# Side-chain swaps in a nanobody against an AMPK glycogen-binding domain protein

Our target is an AMP-activated protein kinase glycogen-binding domain-containing protein.

Target sequence: MDKTNKQKNKRRKITFTLEDIEAKEVHLVGNFNDWNVGAHPMKNVGNGKWRKQLALPTGKYEYKFMVDGYWMVDPANEQTCPNCFGTYNSIVSLIV

Starting nanobody, numbered sequentially: EVQLVESGGGLVQPGGSLRLSCAASGRLSSNYVVGWFRQAPGQEREFVALILWGVSATDYSDSAKGRFTISRDNAKNTVYLQMNSLKPEDTGVYFCAAGELSSRRYTYWGQGTQVTVSS

Computed backbone of the complex, before any changes:
């Protein structure tokens, strides 16, 4: 396995953060958890801030937040793409 | 297999209200997304609202926010679209669609119901 393939397959830690959100619950949902709404509850770290850290291989990932029953894109991330349900997903690229 | 039947369309004056119903004839699992779309003559079909069946998680188009409310009635296996403050630009055929979130597509579509907003 050459150096480029080994680095591409290595998992990287990424932290998802949602700020200024007063909510009872926030979930991170995306292709990394097969769009399972229950798989990644986010931690309330106070002052309207929510966090979830994942270890993921390099690649492109699509995601959204679900905030007290409302879907939203990541407001701190300008990159979005359309989805098949008529709305948008946030995207993040994890590179070396 | 799921069949969807829309109802509740009609003629209404600007500023008026209508409630559309989307009755499902098959089981909707908790991971089903049910959406409303609309299409005016000569226009592409556009997204209006969606709800994730199991947890009632919703999203809306910009034109629907604040005026339309999507909801579900588990006992009747039905999704509703409450449309308030209707405008002429809301005129069109409204379609209900359903599909599993994990399949990332709407698999089933209804036949549509006409909504006309005019004096």
């Amino acid at each position: 396995m050459d150096k480029t393939n080994k680095q591409k397959n290595k998992r990287r830690k990424i932290t998802f953060t949602l700020e200024d959100i007063e909510a009872k619950e926030v979930h991170l949902v995306g292709n990394f958890n097969d769009w399972n709404v229950g798989a990644h509850p986010m931690k309330n770290v106070g002052n309207g801030k929510w966090r979830k850290q994942l270890a993921l291989p390099t690649g492109k990932y699509e995601y959204k937040f679900m905030v007290d029953g409302y879907w939203m894109v990541d407001p701190a991330n300008e990159q979005t793409c359309p989805n098949c349900f008529g709305t948008y997903n946030s995207i993040v690229s994890l590179i070396v | 297999e799921v069949q969807l039947v829309e109802s509740g369309g009609g003629l209404v004056q600007p500023g008026g209200s209508l409630r559309l119903s989307c009755a499902a004839s098959g089981r909707l699992s908790s991971n089903y997304v049910v959406g409303w779309f609309r299409q005016a003559p000569g226009q592409e079909r556009e997204f209006v609202a969606l709800i994730l069946w199991g947890v009632s998680a919703t999203d809306y188009s910009d034109s629907a926010k604040g005026r339309f409310t999507i909801s579900r009635d588990n006992a009747k296996n039905t999704v509703y679209l409450q449309m308030n403050s209707l405008k002429p630009e809301d005129t069109g055929v409204y379609f209900c669609a359903a599909g599993e979130l994990s399949s990332r597509r709407y698999t089933y579509w209804g036949q549509g119901t006409q909504v006309t907003v005019s004096s």

Nothing here rests on a binding measurement; every structure and effect is predicted.

## T58->V/S103->G

We begin with T58->V/S103->G, and computed binding goes up. In the binder's CDR2, position 58 keeps its backbone hydrogen bonds to target G69 and W71, and valine adds packing against target Y70. Trading a hydroxyl for a methyl plausibly suits that aromatic neighbor.

Position 103, in CDR3, has no lasting contact either way. Elsewhere, binder R104 trades packing on target W35 for a salt bridge to target E62. We cannot divide the credit, and both swaps enter the incumbent, our best design so far.

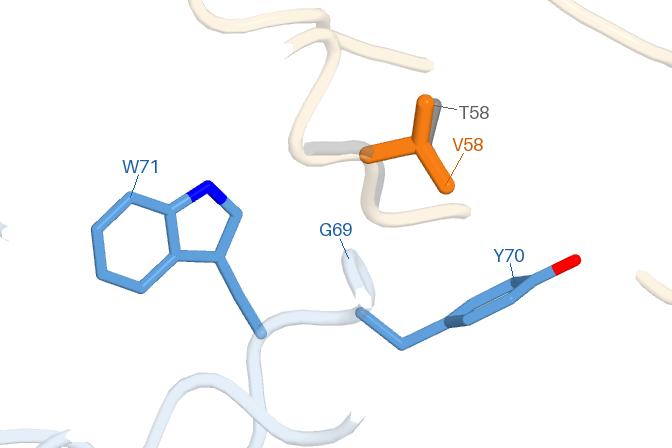
T58->V beside target G69, Y70 and W71, with the old side chain gray, the new one orange and target residues blue. Dashes in these pictures mark polar contacts in a single prediction; a bond that most other predictions lack is treated as absent in the text.

## D59->Y

With D59->Y, the modelled interface deteriorates sharply. The CDR2 aspartate forms a salt bridge with target K64 and rests against target W71 and T87. Tyrosine is bulkier and uncharged, either of which could explain why this variant finds no reliable placement.

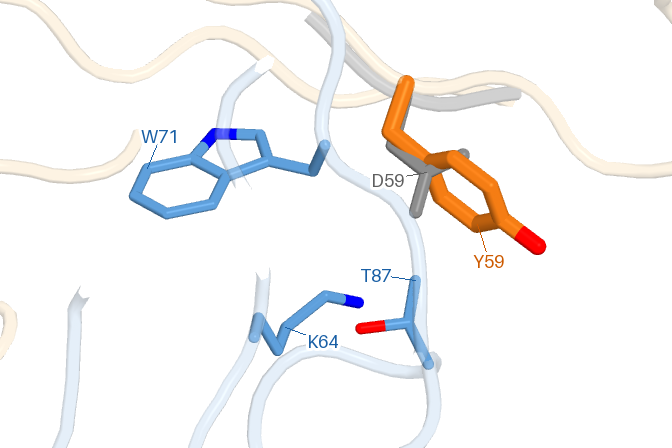
D59->Y laid onto the earlier design's pose, with target K64, W71 and T87.

## S30->D/Y32->D

The calculation favors S30->D/Y32->D. Neither CDR1 position holds a contact before or after, so contacts do not explain it. Added negative charge might complement this lysine-rich target from a distance, but that is conjecture. Both aspartates join the incumbent.

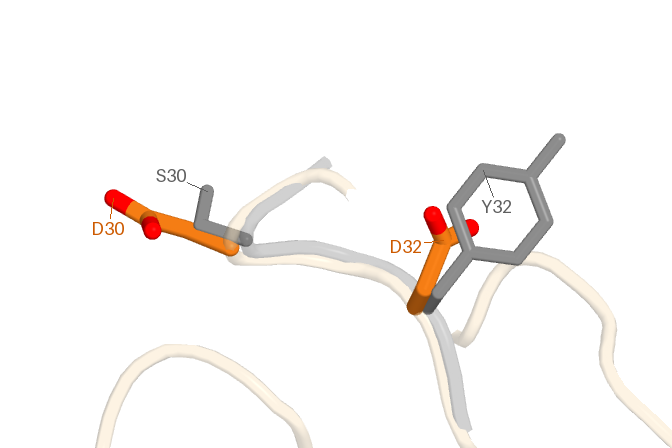
S30->D/Y32->D, with no target residue close enough to draw.

## A57->S/R104->G

Computed binding goes down for A57->S/R104->G. Serine in CDR2 keeps alanine's packing on target M66, G69 and W71 and still hydrogen-bonds to W71. In the incumbent, R104 reaches both W35 and E62 of the target, whereas glycine only grazes target C84 and F85. Losing that side chain may be the cost, though neither swap is isolated.

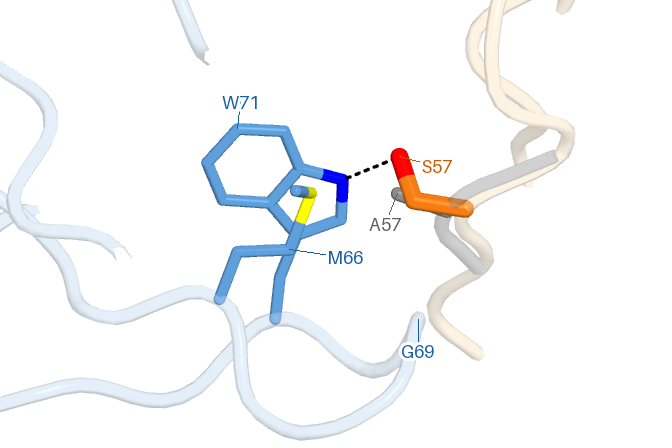
A57->S with target M66, G69 and W71.

## V58->I/Y106->F

V58->I/Y106->F is computed to be strongly unfavorable, and no dependable pose emerges. Isoleucine adds a carbon where valine meets target Y70. Phenylalanine removes the hydroxyl of Y106, a CDR3 residue that lies against target F85 and hydrogen-bonds to its backbone. This variant alone cannot tell us which matters.

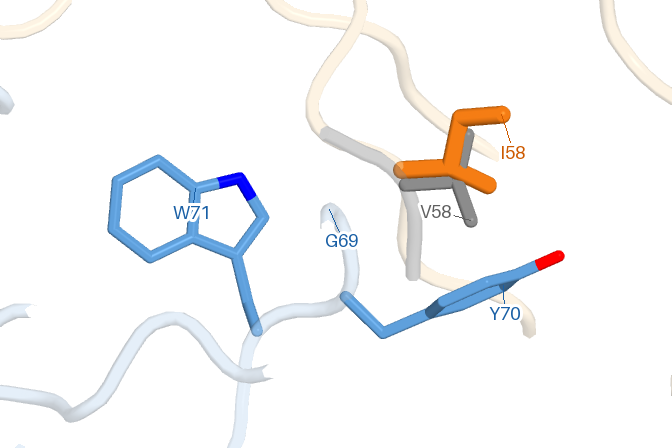
V58->I with target G69, Y70 and W71.

## L50->H/R104->L

The modelled interface deteriorates with L50->H/R104->L. In CDR2, L50 only brushes the target, while histidine hydrogen-bonds to the backbone of target F85. Leucine at 104 keeps target W35 but gives up the salt bridge, and binder A57 loses its backbone hydrogen bond to target W71. The new bond apparently fails to offset the other changes.

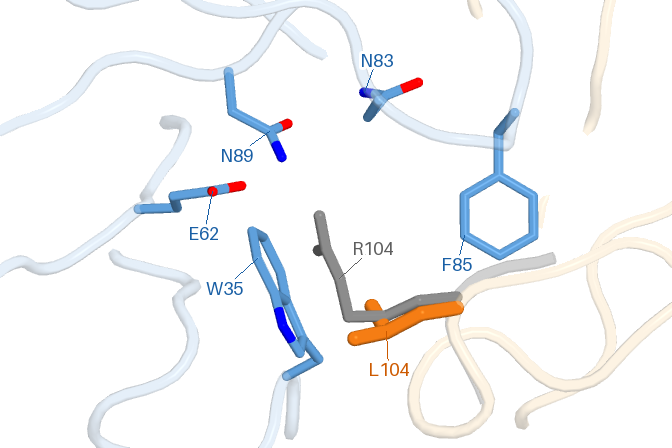
R104->L with target W35, E62, N83, F85 and N89.

## R104->Q

For R104->Q alone, computed binding goes up. Glutamine stays against target W35 without the salt bridge to target E62, so that bridge is dispensable. Perhaps a neutral, polar side chain preserves the packing while shedding a charge poorly suited to a basic target. The incumbent now carries Q104.

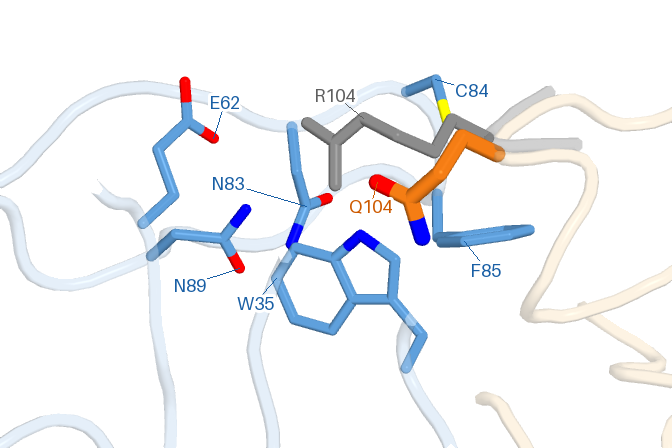
R104->Q with target W35, E62, N83, C84, F85 and N89.

## L52->N

L52->N is disfavored by the calculation. This CDR2 leucine lies against target W71, which asparagine scarcely reaches, and binder A57 loses its backbone hydrogen bond to the same tryptophan. The indole ring seems to prefer a hydrophobic neighbor here.

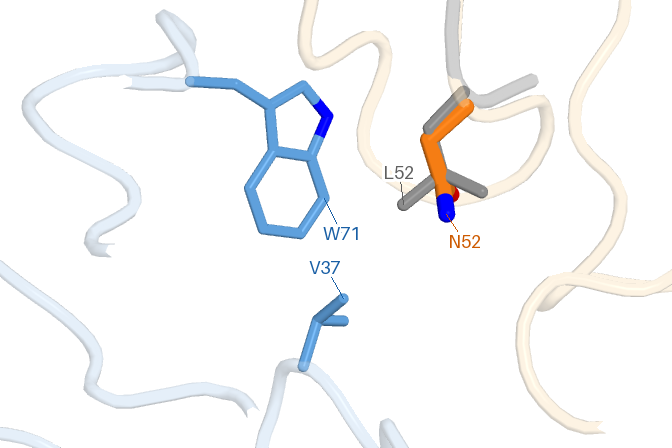
L52->N with target V37 and W71.

## V58->F

When we make V58->F, computed binding falls steeply. The backbone bonds to target G69 and W71 persist, as does packing on target Y70, so the contacts offer no explanation. A large ring may fit this strand pairing less well than a compact, beta-branched side chain.

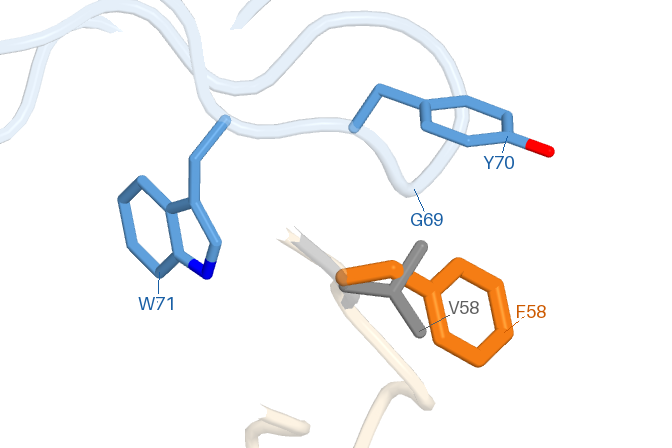
V58->F with target G69, Y70 and W71.

## V33->M/Q104->V

The calculation strongly disfavors V33->M/Q104->V. In CDR1, methionine packs on target F85 just as valine does. The shorter side chain at 104 leaves target W35 and only skims target C84 and F85. Either lost reach at 104 or extra length at 33 could be responsible.

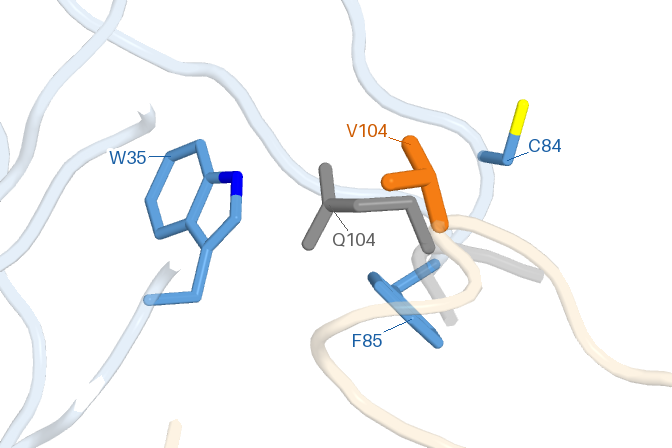
Q104->V with target W35, C84 and F85.

## S56->T/V58->E

S56->T/V58->E is computed to be unfavorable. Position 56, in CDR2, hardly meets target G69 with either side chain. Glutamate retains valine's contacts but sets a charge against target Y70, a plausible cost that we cannot separate from the threonine's effect.

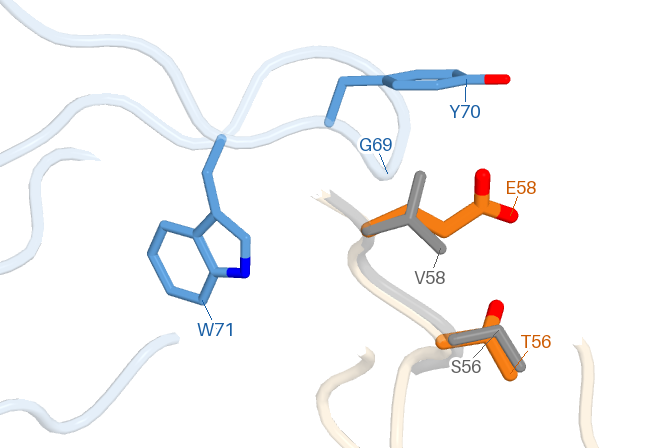
S56->T/V58->E with target G69, Y70 and W71.

## V33->Y

With V33->Y, the modelled interface deteriorates badly. Tyrosine keeps valine's contact with target F85 and adds packing and a hydrogen bond to target W71, while the binder's framework residue F37 loses target G86. I read this as a bulky ring nudging the partners out of their fit.

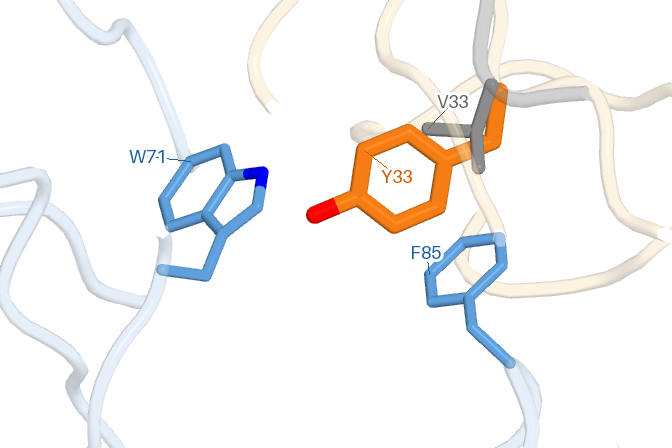
V33->Y with target W71 and F85.

## E100->L/Y106->I

Next is E100->L/Y106->I, and computed binding drops. Position 100, in CDR3, stays at the fringe of target F85. Isoleucine at 106 packs on target C84 and F85 but cannot make tyrosine's hydrogen bond. Neighbors rearrange too: binder L101 leaves target F85, and binder Q104 gains a hydrogen bond to target N89. The missing tyrosine is a reasonable suspect, though unproven.

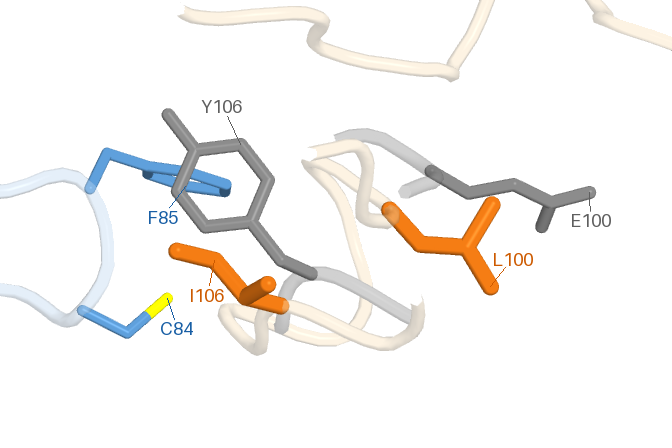
E100->L/Y106->I with target C84 and F85.

## L50->F

L50->F is disfavored by the calculation. Phenylalanine presses against target W71, F85 and T87, which leucine only brushes, but binder F37 again loses target G86. As with V33->Y, filling space seems to disturb the surrounding fit.

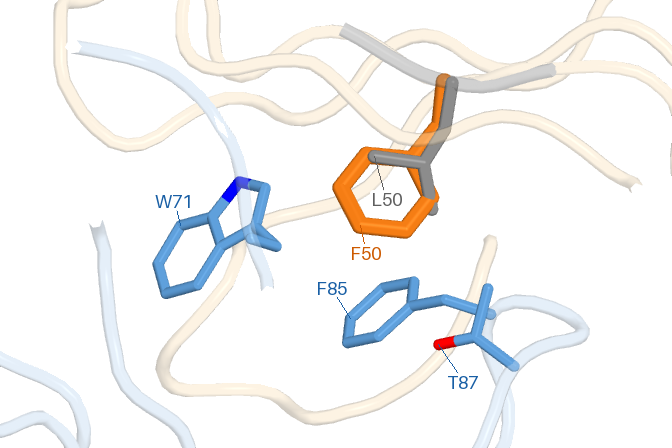
L50->F with target W71, F85 and T87.

## V58->I

On its own, V58->I leaves computed binding essentially unchanged, and the incumbent keeps valine. Isoleucine preserves the backbone bonds and the packing on target Y70. This points to Y106->F, and its missing hydroxyl, as the likelier problem in the earlier pair, although that variant still carried R104.

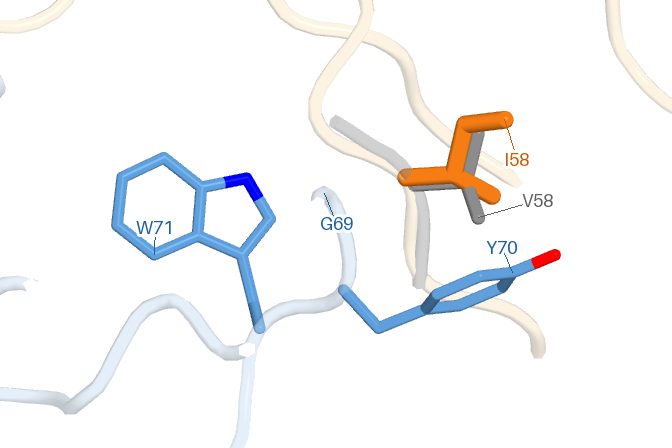
V58->I with target G69, Y70 and W71.

## V33->S/Y106->R

Computed binding goes far down with V33->S/Y106->R. Serine still meets target F85, but arginine holds no lasting contact, forfeiting tyrosine's packing and hydrogen bond. The binder's framework residues F37 and F47 shift from target G86 to F85. This fits an anchoring role for Y106, though serine may contribute to the loss.

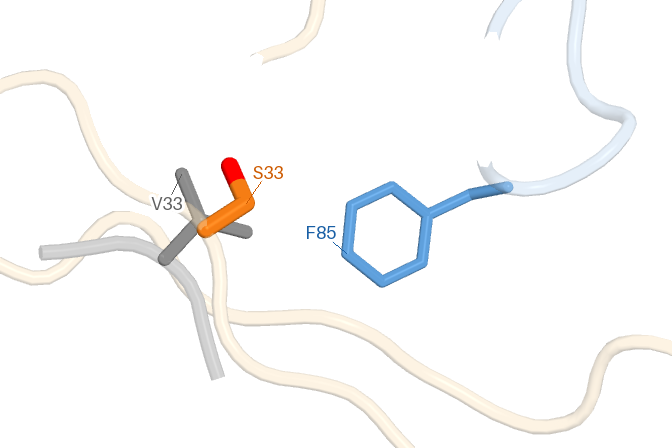
V33->S with target F85.

## E100->Y

The calculation finds E100->Y unfavorable. Both side chains make only glancing contact with target F85, leaving the result unexplained by contacts. Like E100->L, it removes a negative charge, which may matter at longer range.

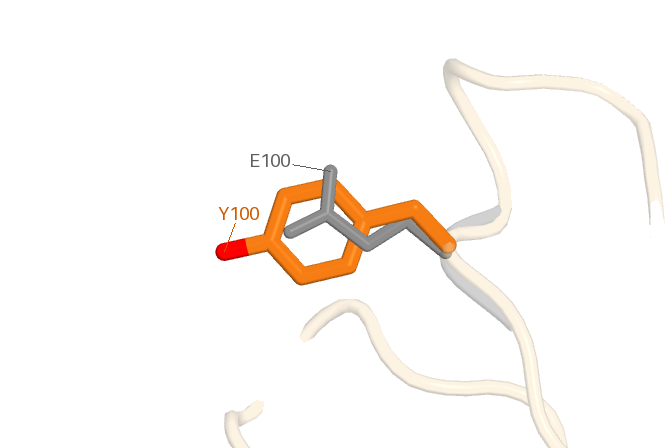
E100->Y, with no target residue close enough to draw.

## S56->R/Q104->P

For S56->R/Q104->P, the modelled interface deteriorates. Arginine, like serine, scarcely meets target G69. Proline gives up glutamine's contact with target W35, while binder L101 loses target F85 and binder F37 loses target G86. Proline may reshape CDR3, but the added positive charge could also count.

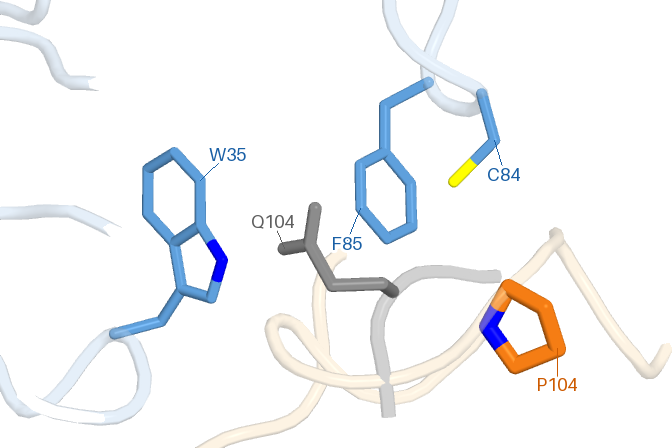
Q104->P with target W35, C84 and F85.

## What this target wants

The best design overall carries S30->D/Y32->D/T58->V/S103->G/R104->Q. The calculation favors it over the start by a wide margin and models its interface with confidence.

Final nanobody: EVQLVESGGGLVQPGGSLRLSCAASGRLSDNDVVGWFRQAPGQEREFVALILWGVSAVDYSDSAKGRFTISRDNAKNTVYLQMNSLKPEDTGVYFCAAGELSGQRYTYWGQGTQVTVSS

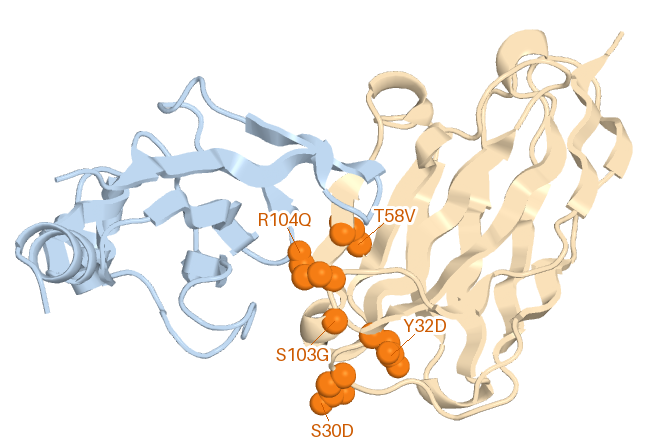
The final complex, target pale blue and binder pale orange, with side chains that differ from the start as orange spheres.

The predictions favor a CDR2 whose backbone pairs with target G69 and W71, with valine or isoleucine at binder position 58 against target Y70. Around it, they favor hydrophobic L52 on target W71 and acidic D59 facing target K64. Binder V55 and A57 cover target M66, and framework F37 and F47 meet target G86, although these roles are not tested in isolation.

At target F85, the calculation appears to prefer a compact V33 and a Y106 that both packs and hydrogen-bonds, with binder L101 alongside. Glutamine is the favored choice at binder 104, against target W35. Acidic residues at binder 30, 32 and 100 also seem helpful, despite little direct contact.

The predictions argue against aromatic rings at binder 33, 50, 58 and 59 and against asparagine at 52. Less certainly, since these swaps come in pairs, they discourage replacing Y106 or putting a side chain at 104 that cannot reach target W35. On this surface, extra contacts alone do not mean better computed binding.